The target is alkaline shock protein 23 from Staphylococcaceae, possibly a single domain of it: MAKSIEHFNPNLGNVEIVPEVISVIASIAVSEVKGVEGVFPDFKNSTLDRLGRKNLTKGIKILTEDNEIIIHVYCALNHTVKVSETALKVQKSIHSALNTMLALTPKQINIHITHIEMAKK

The starting binder is a nanobody of 117 residues: QWQLVESGGGLVQAGGSLRLSCTASGFTFSSAVMGWYRQTAGNEREWVAFIFTSGRTLYADSVKGRFTISRDNAKNTVYLQMNSLKPEDTAVYYCAAFWLKTLLSSWGQGTPVTVSS

Here is the predicted structure of the unmutated complex.
Amino acid sequence: MAKSIEHFNPNLGNVEIVPEVISVIASIAVSEVKGVEGVFPDFKNSTLDRLGRKNLTKGIKILTEDNEIIIHVYCALNHTVKVSETALKVQKSIHSALNTMLALTPKQINIHITHIEMAKK
Amino acid sequence: QWQLVESGGGLVQAGGSLRLSCTASGFTFSSAVMGWYRQTAGNEREWVAFIFTSGRTLYADSVKGRFTISRDNAKNTVYLQMNSLKPEDTAVYYCAAFWLKTLLSSWGQGTPVTVSS
């Protein structure tokens, strides 16, 4: 039996995939990129800070408009990596994972670097 | 050669249960995200469930509470327990493996499931 590899074509109609599924896959794809220290929510409220440090998917926001998917990623980078190169790798990792697993092509993947991690252990 | 072989499909009455199995032959099963998909005649293949290397699971809304995905890394096998089956669940069910570090994927040949009313 030969191994088969298939690609879905999602252009035939709308796919009902909840934002939660997309954010989980995106968070895992982000974690595969060397030099990413975490995925962080954009906190403006100190109350949420008590809960958010343990949930890495909270740093990923999914917007759906007119059958288009826009992804925002908030992450920290290790000081040893180049920001623009690493951000591109994050974009490519998320794009490839969503395309392969869900047959989705997001319109935009926006990477927001929250800080550069200087302490090493 | 890497192969995914599904089994456990068949004919069942509405309200019944089936357990699908998918056995991988090859290596690196424990590093793959495993998934189940289904396809009805004339329609696109739709996602049903994922199980990640951590053991975390995700389900399509149409199957939440009725289907359970699980894996046994020692046996290189992923399972789909399907309970409270409905005629709408009638489809060919496919197993898939995804290796996110290498961006490779592999698919099984499918196992048909028919749920009669």

The site is largely helical. Target residues V21, V24, I25, I28, M101 and L102 form a hydrophobic patch, with E32, S96 and T100 among its polar neighbours. The binder meets it with CDR2, CDR3, one CDR1 residue and part of the framework. Each chain is numbered sequentially, without an antibody numbering scheme. Every structure and effect described here is predicted, and none rests on a binding measurement. Each mutant is built on the current lead, initially the starting binder, and its mutations are carried forward only if it improves on that lead.

With A32P and K101R included, the binder is predicted to track the current lead closely. Binder position 32 makes no lasting contact as either alanine or proline. K101 already rests against target E32, and arginine adds a salt bridge there, while binder L58 picks up target E20. These extra contacts bring no net gain, and neither mutation is kept.

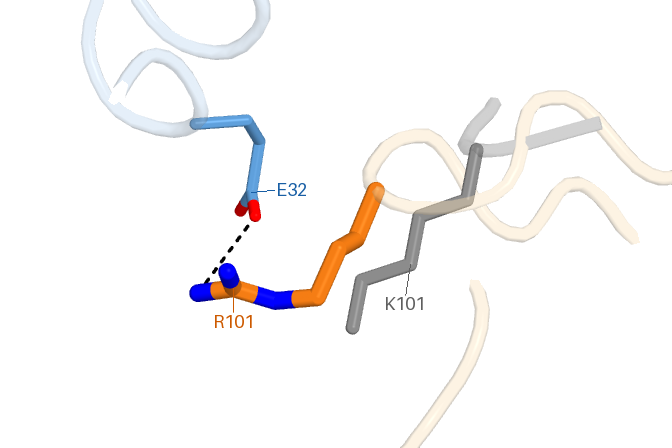
K101R beside target E32, with the old side chain in gray, the new one in orange and the target in blue. The close-ups each come from a single predicted structure, whose polar contacts are dashed; some don't hold up in repeat predictions, and the text doesn't count them.

Benchmarked against the current lead, the F52Y mutant ranks far lower for predicted binding. In CDR2, F52 lies against target V24, I25, I28 and M101. The tyrosine mutant cannot be placed reliably, but a plausible inference is that its hydroxyl gives up water without finding a hydrogen-bond partner among these nonpolar side chains.

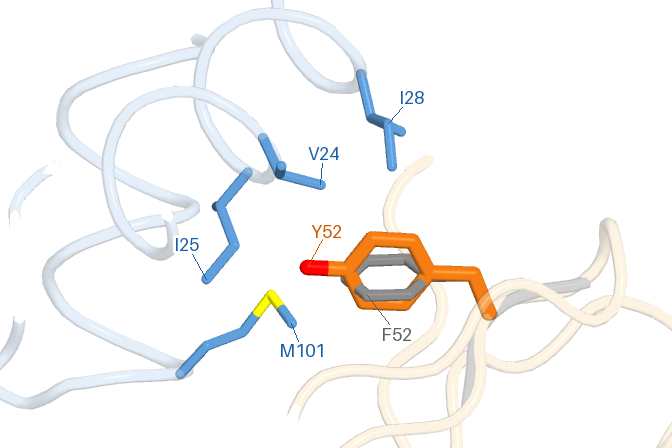
F52Y overlaid on the earlier pose, with target V24, I25, I28 and M101.

When F50T and F52I are introduced, the complex is predicted to be much weaker. Binder F50 normally covers target I25, M101 and L102, next to the surface under F52. No dependable arrangement emerges for the mutant. Trading two rings for short, branched side chains probably leaves the patch underfilled, although their costs cannot be separated.

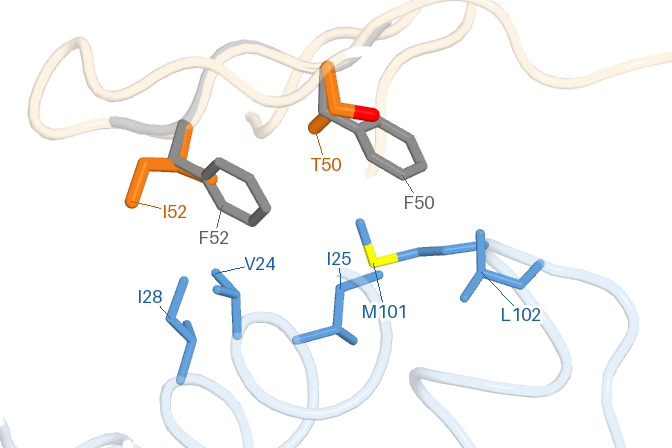
F50T and F52I overlaid on the earlier pose, with target V24, I25, I28, M101 and L102.

I would call S105I a loss for predicted binding. This CDR3 serine only grazes target T100, and the position of the isoleucine is uncertain. So slight a contact does not explain the result.

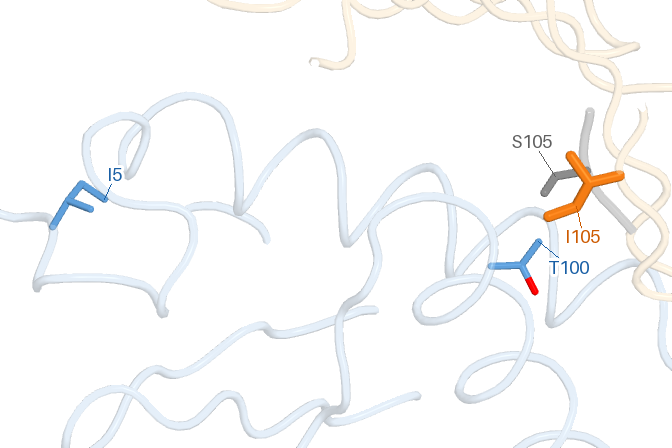
S105I with target I5 and T100.

For F52L against the current lead, the computed outcome is worse. Leucine preserves the hydrophobic character of F52, but the mutant has no well-defined binding mode. In this background, the smaller side chain may cover target V24, I25, I28 and M101 less fully than the ring.

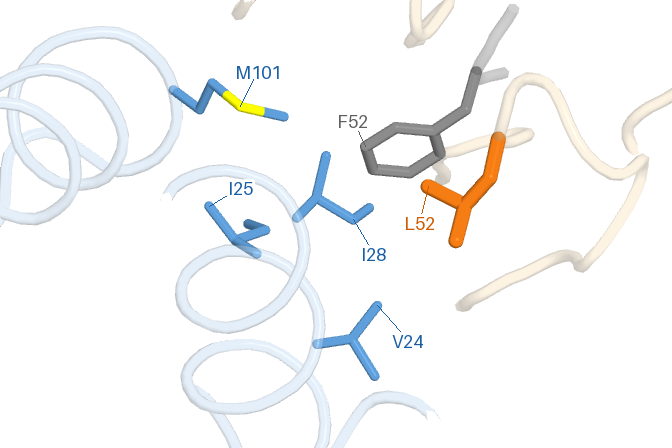
F52L with target V24, I25, I28 and M101.

As long as it carries F50S, L58V and K101Y, the binder is expected to fall far short of the current lead. The mutations remove the ring over target I25, M101 and L102, shorten the CDR2 leucine on target V21 and V24, and take away the positive charge beside target E32. Any of these could contribute, and there is no trustworthy structure to distinguish them.

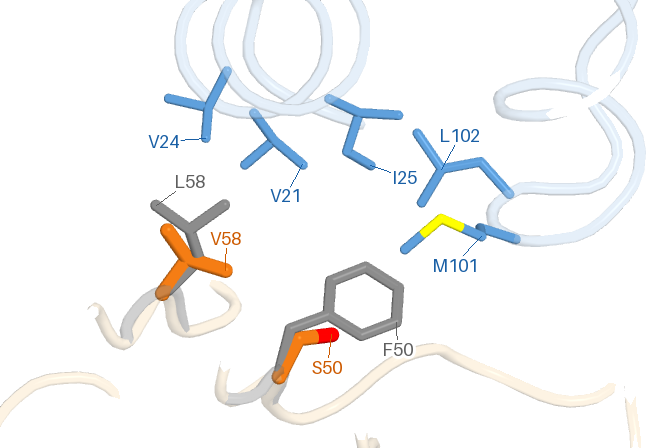
F50S and L58V overlaid on the earlier pose, with target V21, V24, I25, M101 and L102.

Compared with the current lead, the mutant combining L58H, F98Y and S105V ranks much lower in predicted affinity. Histidine brings polarity to a position facing target V21 and V24, and tyrosine adds a hydroxyl to the CDR3 ring on target T100 and M101. Valine replaces the serine near T100. The new contacts are unresolved, so no single mutation can be blamed.

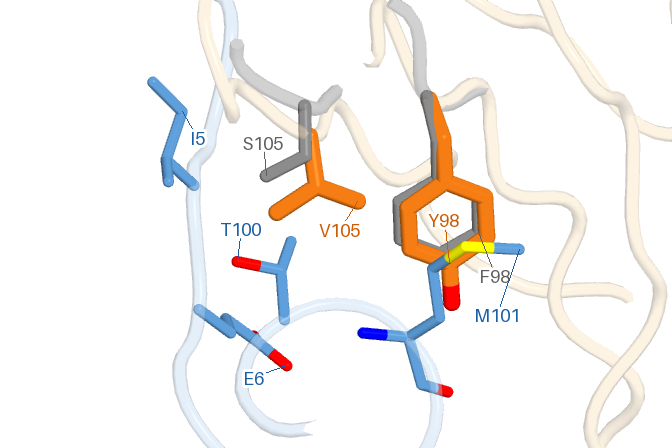
F98Y and S105V overlaid on the earlier pose, with target I5, E6, T100 and M101.

Introducing F52M, K101D and S105F makes the modelled complex far weaker, with no settled orientation. A flexible chain replaces the ring on the hydrophobic patch, an acid replaces the lysine beside target E32, and binder position 105 gains bulk. Repulsion from E32 is a reasonable suspect, though it is not isolated here.

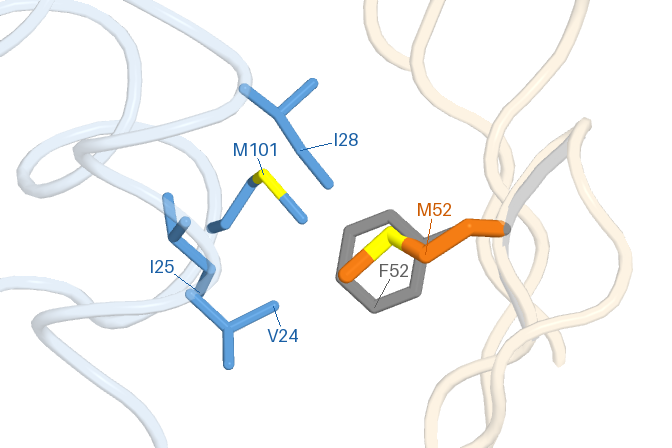
F52M overlaid on the earlier pose, with target V24, I25, I28 and M101.

I would judge F52W with S106Q neutral for predicted binding. Tryptophan keeps target I25, I28 and M101 but loses V24, while binder position 106 remains without a stable contact. The binder shifts and exchanges interactions: for example, its L100 gains a backbone hydrogen bond to target S96, while its K101 leaves target E32. A larger ring appears tolerable at position 52, but the pair is not retained.

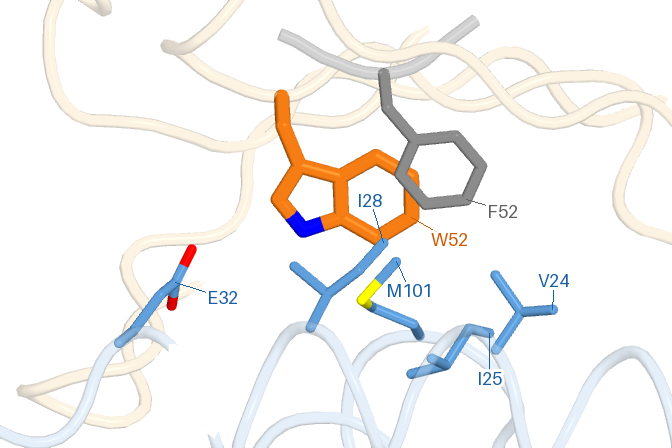
F52W with target V24, I25, I28, E32 and M101.

For F98M, the prediction is worse than for the current lead, which is still the starting binder. F98 sits against target T100 and M101, whereas the methionine cannot be located with confidence. A rigid, flat side chain may suit this surface better than a flexible one.

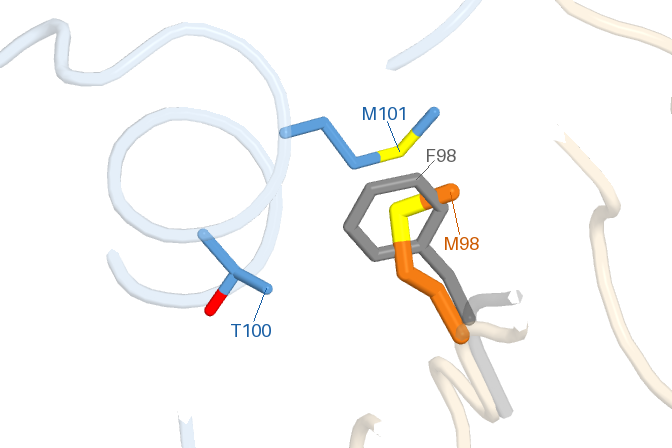
F98M with target T100 and M101.

With T53K and R56F in CDR2, the binder is predicted to outbind the current lead. T53 has no persistent partner, but lysine reaches target E32 and forms a salt bridge. Phenylalanine takes over the arginine's contact with target V24, plausibly a better match for a nonpolar residue. As the binder repositions, its W47 gains target L102 and its F52 loses target I25. Either mutation may supply the benefit, and both pass into the new lead.

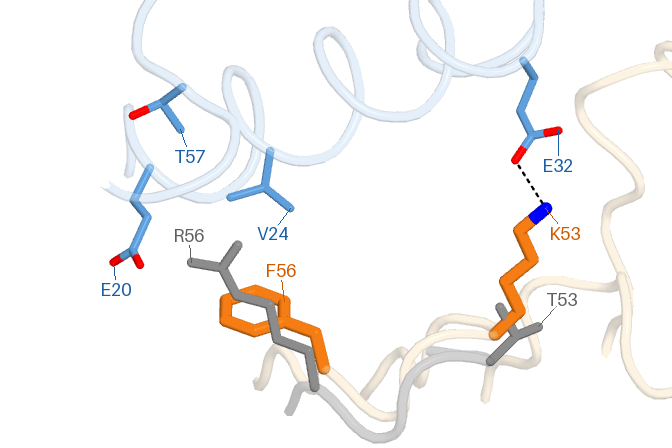
T53K and R56F with target E20, V24, E32 and T57.

Set against the current lead, the V33I and F98Y mutant ranks lower for computed binding. Locally it looks attractive: isoleucine in CDR1 firms up a marginal contact with target M101, and Y98 retains the ring's contacts while hydrogen bonding to the backbone of target T100. However, the binder moves and its K53 loses the salt bridge to target E32, which may outweigh those gains.

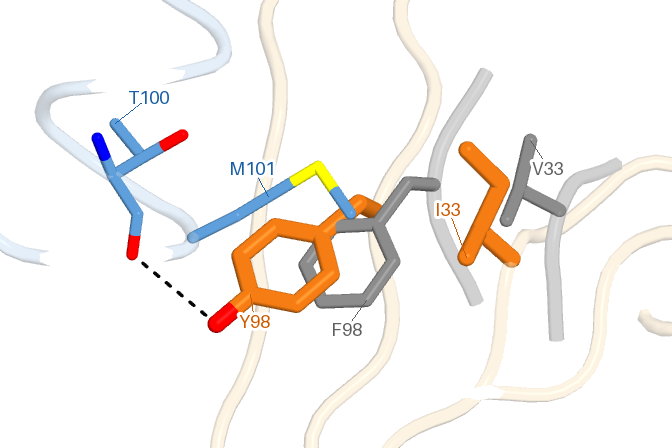
V33I and F98Y with target T100 and M101.

When L103Y is introduced, the predicted complex is tighter, and this mutant becomes the current lead. Both the old and new CDR3 side chains lie against target K92 and S96, so no new partner accounts for the gain. The broad ring and its hydroxyl may simply suit this polar stretch of helix better than leucine does.

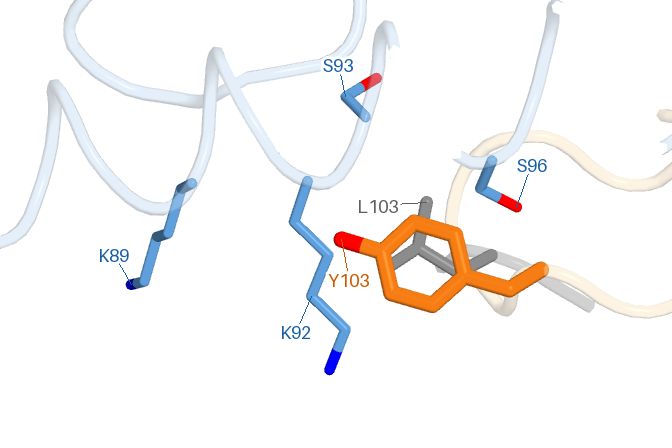
L103Y with target K89, K92, S93 and S96.

I would call L100E a heavy loss for predicted binding. In the current lead, this CDR3 leucine touches target E32 and A97. Glutamate loses A97 and places a negative charge close to E32. The binder shifts, its K53 and K101 both disengage from E32, and its F50 leaves target I25. Charge repulsion thus seems to disturb contacts well beyond the mutated residue.

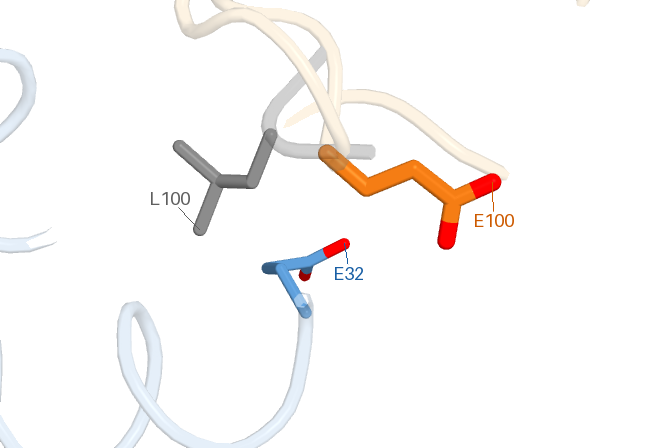
L100E beside target E32, with the old binder overlaid on the new pose.

For F98Y with Y103F, the computed outcome is far worse than for the current lead. Binder Y98 again hydrogen bonds to the backbone of target T100, and F103 keeps target K92 and S96 while adding S93. The pose changes, but these contacts do not explain the loss. Every mutant containing F98Y has fared poorly, although none tests it alone.

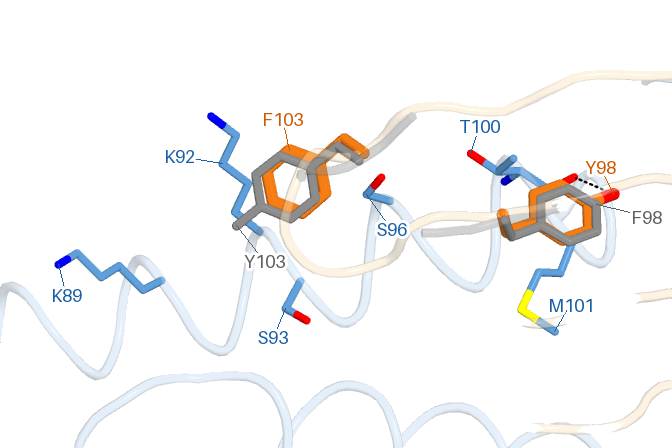
F98Y and Y103F with target K89, K92, S93, S96, T100 and M101.

With F52L, S54D and K101R together, the binder is expected to outbind the current lead, and all three are kept. Aspartate gives the previously unengaged binder position 54 a salt bridge to target R53, and binder R101 adds one to target E32. L52 holds target I28 but gives up M101, which binder V33 now contacts more firmly. In the shifted pose, binder L100 moves from target E32 to I28, and binder F56 loses target L56. Since F52L alone is unfavourable in the starting binder and K101R with A32P is neutral, context evidently matters. The salt bridges may compensate for the smaller side chain, but no mutation can take sole credit.

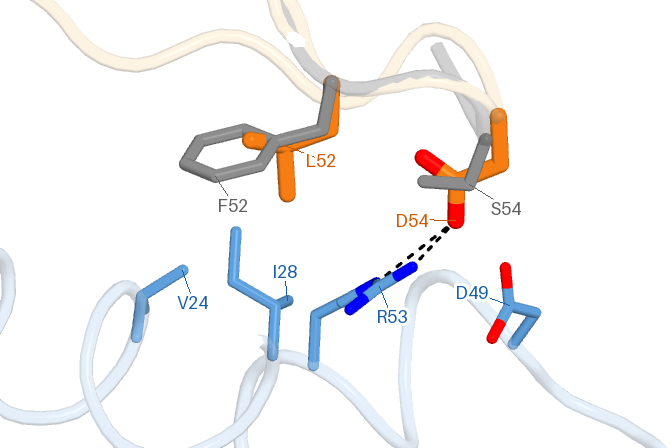
F52L and S54D with target V24, I28, D49 and R53, the old binder overlaid on the new pose.

The best design overall carries F52L, T53K, S54D, R56F, K101R and L103Y: QWQLVESGGGLVQAGGSLRLSCTASGFTFSSAVMGWYRQTAGNEREWVAFILKDGFTLYADSVKGRFTISRDNAKNTVYLQMNSLKPEDTAVYYCAAFWLRTYLSSWGQGTPVTVSS

Its predicted binding is far better than that of the starting binder, and its interface is modelled with moderate confidence.

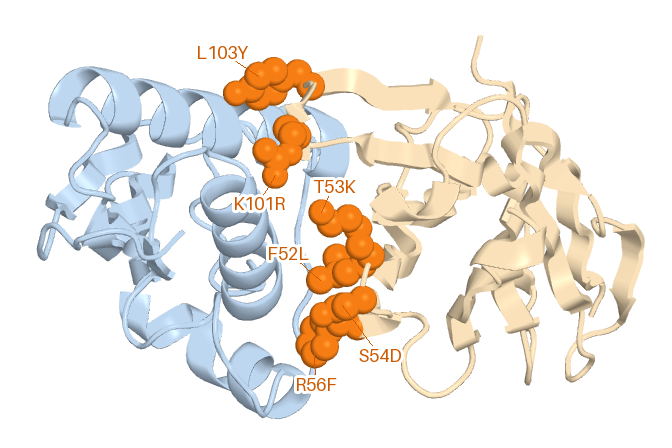
The whole final complex, with the target pale blue, the binder pale orange and the side chains that differ from the start as orange spheres.

For this target, the predictions favour a hydrophobic core bordered by complementary charges. Binder W47, F50, F56 and L58 cover target V21, V24, I25, M101 and L102, and binder F98 lies on target T100 and M101, so large nonpolar side chains appear to suit these positions. Binder V33 also touches M101, whose backbone forms a hydrogen bond with framework Y37. Binder positions 52 and 100 favour hydrophobic residues against target I28, with leucine at 52 succeeding only alongside other changes. Around this core, the preferred arrangement has binder K53 and R101 facing target E32, binder D54 facing target R53, and binder Y103 along target K92, S93 and S96.

The predictions argue against an acidic residue near target E32 and, in the binder, against tyrosine at 52, methionine at 98 and isoleucine at 105. Small polar residues at 50, valine or histidine at 58, tyrosine at 98 and other hydrophobic residues at 105 also look unfavourable, although that evidence comes only from combined mutations.